Side-chain replacements in a minibinder against an HMA domain-containing protein

The target is an HMA domain-containing protein from Bacteroidia: MKKIITLFAVIALSTGIGFAQKQQKKEKKQEVIEFTLNEEICQNCKRKIDNNIAFEKGVTGITYGKDGSTVQIRYRTDRTDPEKLQLAFEKVKLEVVEAKPIEQPAKKK

The starting binder is: SAEMRKRQYLAELERLAREFYRLKAQFEAAPKSDTARRDALLKQLKEVWFAFDSVALEYLDEFPDPSAVRMRQRLKDALKRLQNQ

A model of the two together, with the target as the first chain:
């Protein structure tokens, strides 16, 4: 796996601009934001989230918290951001009272 | 090469679409009273959707393709329909 990083550095001369763009594109970052809602997430809330937030461009995962009031959204940072995701919750009448980034362990792509 | 990447994307999209429709058929065949099985299948369908959508968005960024846009929309609509049964 360390060989992938080495490949980035060596082949720059004839295709430098294209190579750099390909490198950035290949390293699509995903992050997780945890939203706390102003109410417990009942089945109706889960249905709203599954039918709407799951289809927001860039969303790659949804995990409901054990506390019953939190939901973690995994997303591509080049497609969306926490502000757009929070707006999506508000569109379906789910009020967000806190948004907390969740640190991810290093992940093999 | 661009041609190799395009073929790899399309193969993966095809594989994920086949997996989606396989799971959809299992969901439709499951008795409605077997809620645990139907819930597990919906979870798997969502996971396949996330995988498909991630690959499709990468593919479409590099290779504009109206048939891939239509396939993405068909899977999305199908999953929404299953979730609301």
């Amino acid at each position: 796996m360390k060989k992938i990083i080495t490949l980035f550095a060596v082949i720059a001369l004839s295709t430098g601009i294209g190579f750099a763009q390909k490198q950035q594109k290949k390293e699509k970052k995903q992050e997780v934001i945890e939203f706390t809602l102003n109410e417990e997430i009942c089945q109706n809330c889960k249905r709203k989230i599954d039918n709407n937030i799951a289809f927001e461009k860039g969303v790659t995962g949804i995990t409901y918290g054990k506390d019953g009031s939190t939901v973690q959204i995994r997303y591509r940072t080049d497609r969306t951001d926490p502000e757009k995701l929070q707006l999506a919750f508000e569109k379906v009448k789910l009020e967000v009272v806190e948004a907390k980034p969740i640190e991810q362990p290093a992940k093999k792509k | 090469s661009a041609e190799m990447r395009k073929r790899q994307y399309l193969a993966e999209l095809e594989r994920l679409a086949r997996e989606f429709y396989r799971l959809k058929a299992q969901f439709e065949a499951a008795p409605k009273s077997d809620t645990a099985r139907r819930d597990a299948l919906l979870k798997q369908l969502k996971e396949v959707w996330f995988a498909f959508d991630s690959v499709a968005l990468e593919y479409l960024d590099e290779f504009p393709d109206p048939s891939a846009v239509r396939m993405r929309q068909r899977l999305k609509d199908a999953l929404k329909r299953l979730q609301n049964q």

All structures and binding effects here are model predictions, so experiments might show something different.

1. The first candidate changes E to D at position 62, in the binder's second helix, where the glutamate only grazes target K25. Would ordering it give a better binder than the starting design, which is the incumbent? No, the prediction is an equivalent binder, and the incumbent stays. The shorter D62 makes no lasting contact with the target, while binder E58 comes to rest against target K28. The brush with K25 probably contributes little.

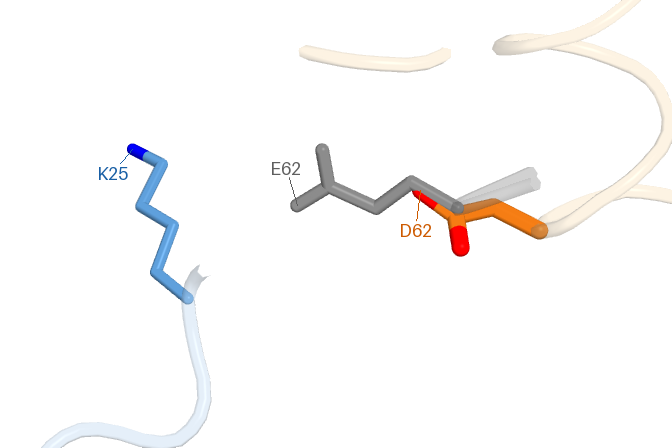
E to D at binder position 62 near target K25, with the old side chain in gray, the new one in orange and the target's residues in blue. In every panel, a dashed line is a polar contact in that particular model; the discussion ignores those that don't recur across predictions.

2. Binder F50, in the second helix, lies against target A54, V59, T60, G61 and I62. Is weaker binding expected from F to M at position 50? Yes, weaker binding is predicted, and F50 is kept. The candidate cannot be placed on the target with confidence, so its contacts are unknown. Methionine is also hydrophobic, but its flexible chain may cover this patch less well than a broad, rigid ring.

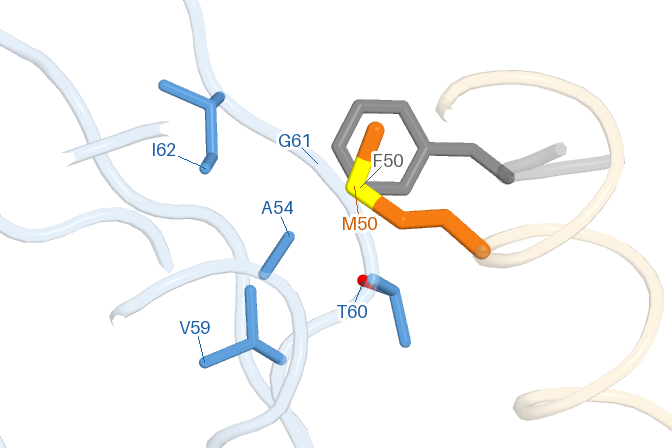
F to M at binder position 50, with target A54, V59, T60, G61 and I62.

3. The replacement E to Y at position 58 alters a second-helix residue that forms a salt bridge with target R76. Does this candidate retain less affinity than the incumbent? Yes, it is predicted to retain less, and it is set aside. No reliable bound arrangement emerges. A likely cause is that tyrosine, though able to form hydrogen bonds, has no negative charge to pair with the arginine.

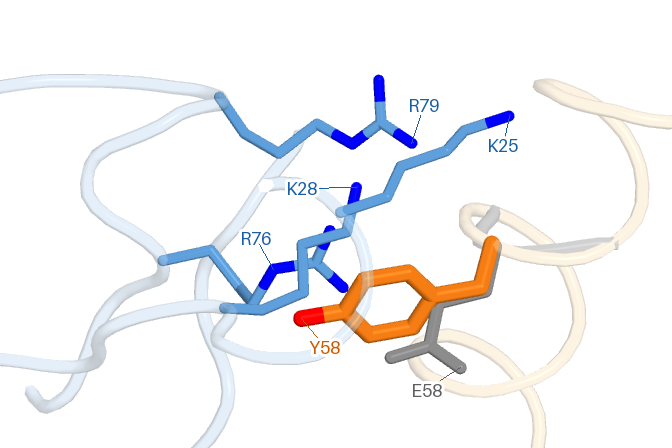
E to Y at binder position 58, overlaid on the incumbent's pose, with target K25, K28, R76 and R79.

4. Binder W49, in the second helix, rests against the ring of target F55. Should a candidate with W to G at position 49 bind worse than the incumbent? Yes, it is expected to bind far worse, so W49 stays. Where the candidate would sit is uncertain. Glycine removes the whole side chain that meets F55 and also tends to destabilize helices, and either effect could contribute.

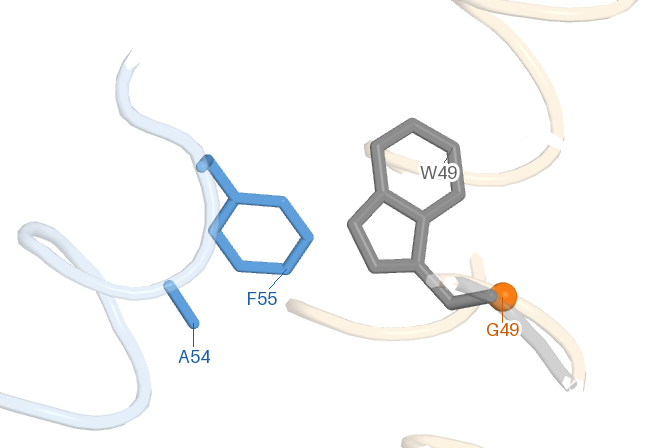
W to G at binder position 49, overlaid on the incumbent's pose, with target A54 and F55.

5. In the binder's third helix, Q83 forms hydrogen bonds with the backbone of target D50 and with target N51. Would ordering Q to R at position 83 give a better binder? No, the prediction is a much worse one, and the glutamine remains. The modelled complex is too uncertain to read contacts from. Glutamine's amide can both donate and accept hydrogen bonds, whereas arginine's longer, charged side chain only donates, so it probably cannot reproduce the fit.

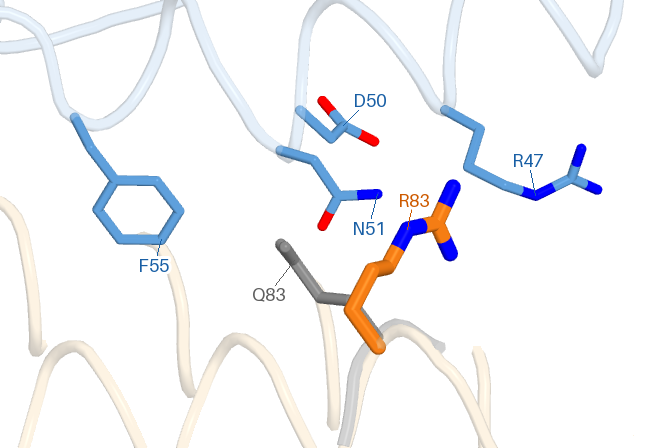
Q to R at binder position 83, overlaid on the incumbent's pose, with target R47, D50, N51 and F55.

6. This candidate carries E to Q at position 58, putting an amide in place of the carboxylate that pairs with target R76. Is it expected to bind less well than the incumbent? Yes, far weaker binding is predicted, and it is dropped. It has no dependable placement on the target. Because glutamine nearly matches glutamate in size and shape, the result points to negative charge as the property that matters here.

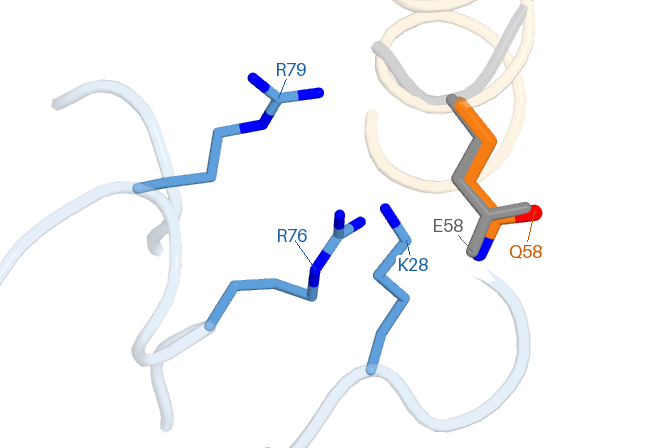
E to Q at binder position 58, overlaid on the incumbent's pose, with target K28, R76 and R79.

7. Binder L79 presses on target F55 from the third helix. Does a candidate with L to V at position 79 retain less affinity than the incumbent? Yes, its computed affinity is far lower, and L79 is retained. The prediction does not settle on a bound structure. Valine is shorter and branches close to the backbone, so it may fall short of F55, and it is also less suited to a helix.

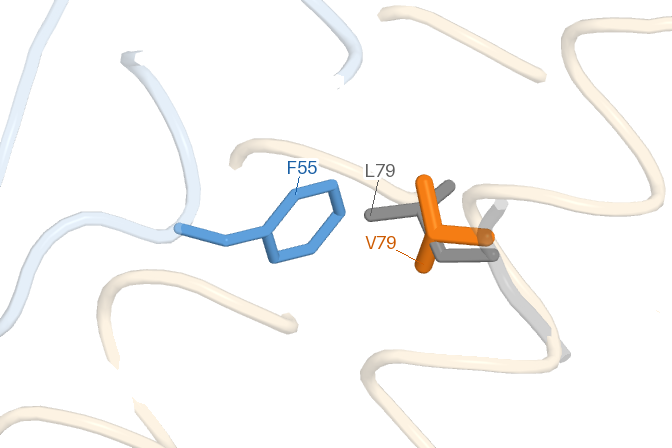
L to V at binder position 79, overlaid on the incumbent's pose, with target F55.

8. With W to Y at position 49, a different aromatic residue takes the place of the tryptophan lying against target F55. Should this candidate bind worse than the incumbent? Yes, it is predicted to bind much worse, and the incumbent stands. Its contacts cannot be assigned reliably. An aromatic ring alone seems insufficient, perhaps because the site needs the larger surface or particular shape of tryptophan's fused rings.

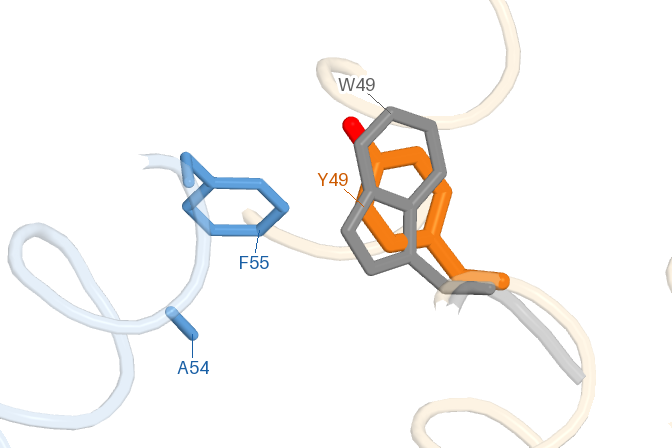
W to Y at binder position 49, overlaid on the incumbent's pose, with target A54 and F55.

9. Binder L57, in the second helix, leans on target K57 and R79. Would ordering L to D at position 57 give a better binder? Yes, the prediction is a far better binder, which becomes the incumbent. Binder D57 forms a salt bridge with target R79, and the binder shifts on the target. Leucine can offer these basic residues only nonpolar contact, so the gain plausibly comes from supplying a complementary charge.

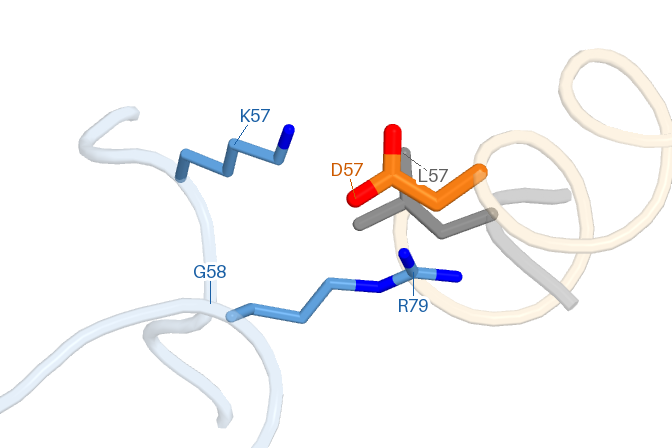
L to D at binder position 57, with target K57, G58 and R79.

10. In the incumbent, which now carries D57, second-helix K46 lies against target D50 and forms a salt bridge with it. Is weaker binding expected from K to R at position 46? No, much stronger binding is predicted, and R46 is carried forward. Arginine makes the same kinds of contact with D50, though the binder's placement changes. The contacts alone do not explain the gain; arginine's broad, flat charged group may pair with the carboxylate in a better geometry.

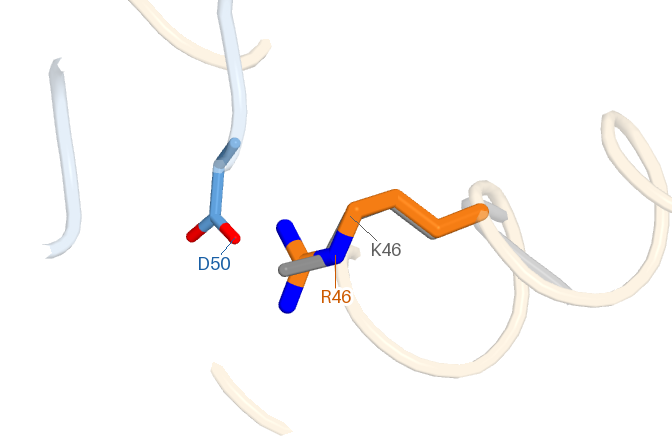
K to R at binder position 46, with target D50 and the earlier binder overlaid on the candidate's pose.

11. With D57 and R46 in place, binder W49 touches target F55 and also forms a hydrogen bond to the backbone of target A54. Does W to Y at position 49 leave less affinity in this setting? Yes, far less is predicted, and the replacement is rejected. Y49 still meets F55 in a shifted complex, but the bond to A54 is gone. Tyrosine apparently cannot stand in for tryptophan's combination of a wide surface and a well-placed ring NH.

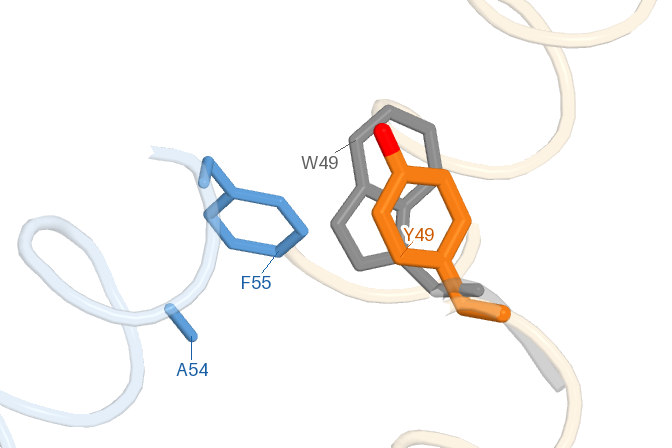
W to Y at binder position 49, with target A54 and F55.

12. The replacement E to D at position 58 shortens the side chain that forms a salt bridge with target R76. Should this candidate bind worse than the incumbent? No, it is expected to bind better, and it takes over as the incumbent. The binder repositions, and D58 pairs with both target R76 and R79. It also lies near the like-charged target D78, but the added attraction seems to outweigh that repulsion.

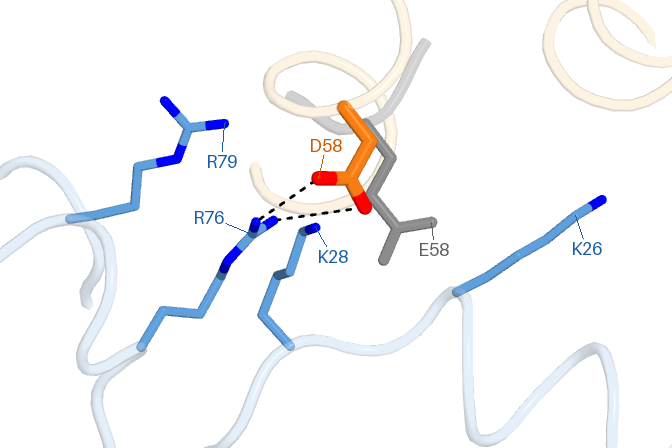
E to D at binder position 58, with target K26, K28, R76 and R79.

13. Binder F50 still covers target A54 and the stretch from V59 to I62. Would ordering F to S at position 50 improve on the incumbent? No, a far worse binder is predicted, so F50 stays. Of that patch, serine reaches only T60. The binder also moves, and its W49 loses the hydrogen bond to the backbone of target A54. This suggests that the large ring both fills the patch and helps hold its neighbor in position.

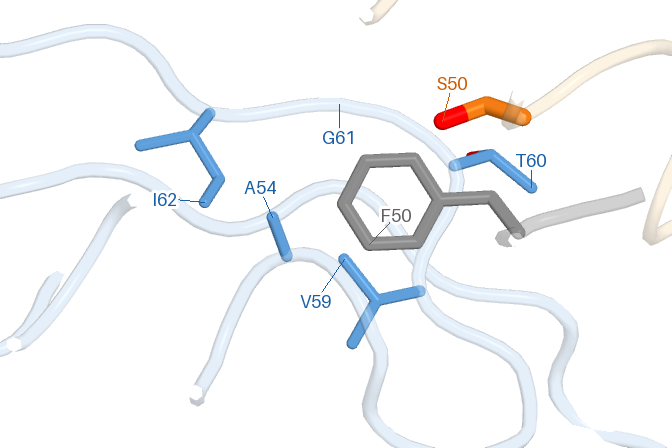
F to S at binder position 50, with target A54, V59, T60, G61 and I62.

14. Another candidate has F to W at position 50, enlarging the ring that sits on target A54, V59, T60, G61 and I62. Is it expected to bind less well than the incumbent? No, comparable binding is predicted, and the incumbent keeps F50. In an adjusted pose, W50 covers the same residues and adds a hydrogen bond to the backbone of target A54, with no evident net benefit. Taken with methionine and serine, this suggests that a large aromatic face is what counts.

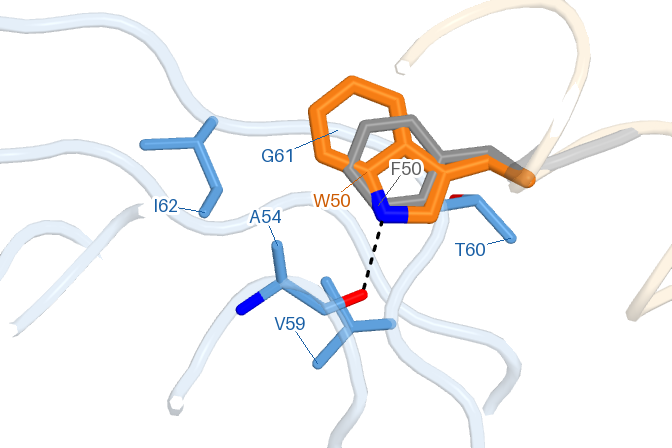
F to W at binder position 50, with target A54 and V59 to I62 and the earlier binder overlaid on the candidate's pose.

15. Binder D61, in the second helix, forms a salt bridge with target R79. Does a candidate with D to T at position 61 retain less affinity than the incumbent? No, its modelled affinity is about the same, and it is not adopted. The pose changes, and T61 has no persistent partner on the target. Binder D57 and D58 already engage R79 in the incumbent, which may make the charge at 61 dispensable.

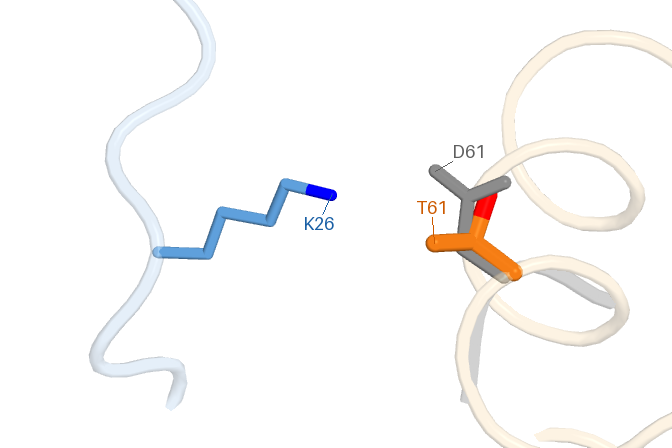
D to T at binder position 61, with target K26 and the earlier binder overlaid on the candidate's pose.

16. Near the end of the third helix, binder N84 forms a hydrogen bond with target N51. Should N to W at position 84 make binding worse? No, it is expected to stay about level, and the incumbent is unchanged. Tryptophan gives up the hydrogen bond and only brushes N51. That bond is probably worth little, as is common at the edge of an interface, where water can satisfy the same groups.

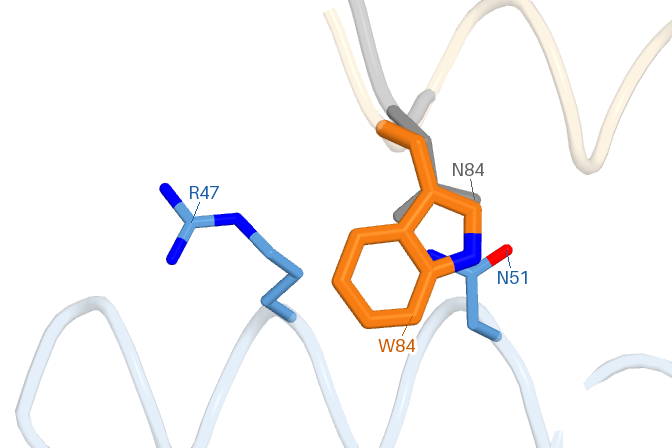
N to W at binder position 84, with target R47 and N51.

17. Binder K76, in the third helix, lies alongside target F55. Would ordering K to V at position 76 give a better binder than the incumbent? No, the prediction is an equivalent one, and K76 remains. Valine keeps the contact with F55. The lysine therefore seems to contribute through the nonpolar part of its side chain, with little need for its charge.

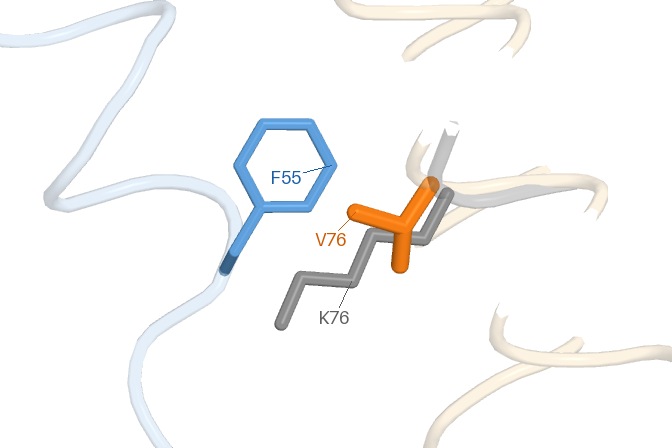
K to V at binder position 76, with target F55.

18. The replacement N to H at position 84 puts a polar ring in place of the amide that bonds to target N51. Is this candidate expected to bind less well than the incumbent? No, similar binding is predicted, and N84 is kept. The binder sits differently, and histidine makes only glancing contact with N51. As with tryptophan, the hydrogen bond disappears at no clear cost, which suggests a tolerant position.

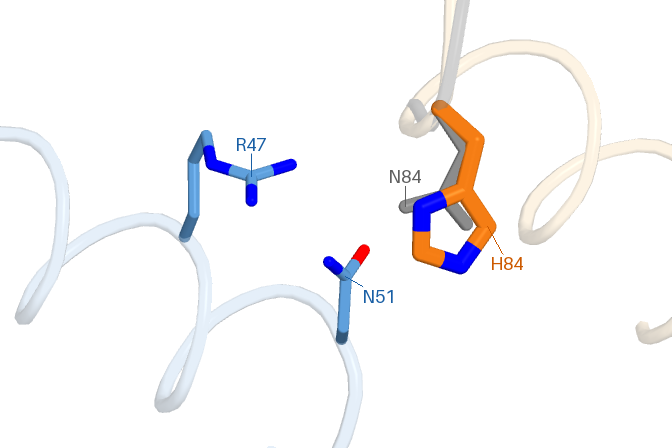
N to H at binder position 84, with target R47 and N51 and the earlier binder overlaid on the candidate's pose.

19. Binder S67, in the third helix, has no consistent contact with the target. Should a candidate with S to D at position 67 bind worse than the incumbent? No, it is predicted to bind about as well, and the incumbent holds. Although the pose moves, D67 likewise finds no stable partner. Added negative charge apparently does little unless it is placed against a basic target residue.

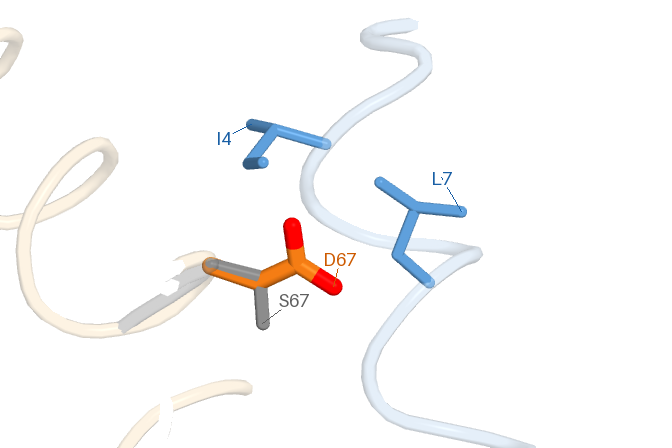
S to D at binder position 67, with target I4 and L7 and the earlier binder overlaid on the candidate's pose.

The best design overall is candidate 12, which combines L to D at position 57, K to R at position 46 and E to D at position 58. It is predicted to bind far better than the starting design, and its interface is modelled with confidence.

Its sequence is: SAEMRKRQYLAELERLAREFYRLKAQFEAAPKSDTARRDALLKQLREVWFAFDSVADDYLDEFPDPSAVRMRQRLKDALKRLQNQ

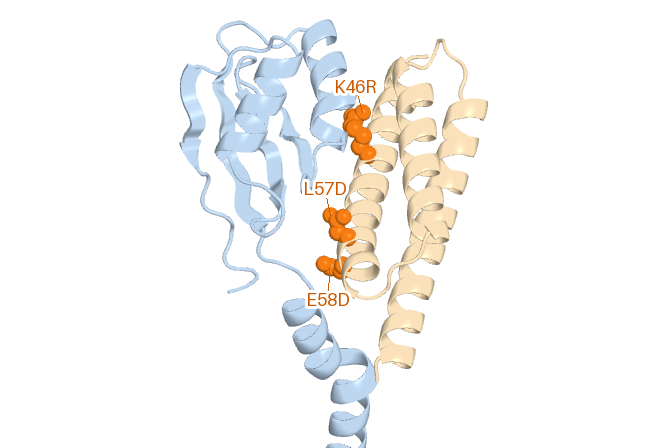
The whole final complex, with the target in pale blue, the binder in pale orange and the side chains that differ from the start as orange spheres.

Against this target, the predictions favor a hydrophobic center flanked by matched charges. The center calls for tryptophan at binder position 49, meeting target F55 and the backbone of A54, and leucine at binder position 79, also against F55. Binder position 50 needs a large aromatic residue, F or W, over target A54 and V59 to I62. On one flank, aspartates at binder positions 57 and 58 suit the basic patch formed by target R76 and R79. On the other, binder R46 pairs with target D50, while binder Q83 bonds to that residue's backbone and to target N51. Binder S54 also forms hydrogen bonds with target R76, and binder K80 touches target F55, but no candidate tests either.

The predictions disfavor smaller side chains at binder positions 49 and 79, the nonaromatic residues tried at 50, loss of the negative charge at 58 and arginine at 83. Even conservative replacements can be costly at these sites. Binder positions 61, 62, 67, 76 and 84 accept the replacements tried with little change in predicted binding, so they appear to offer the most freedom.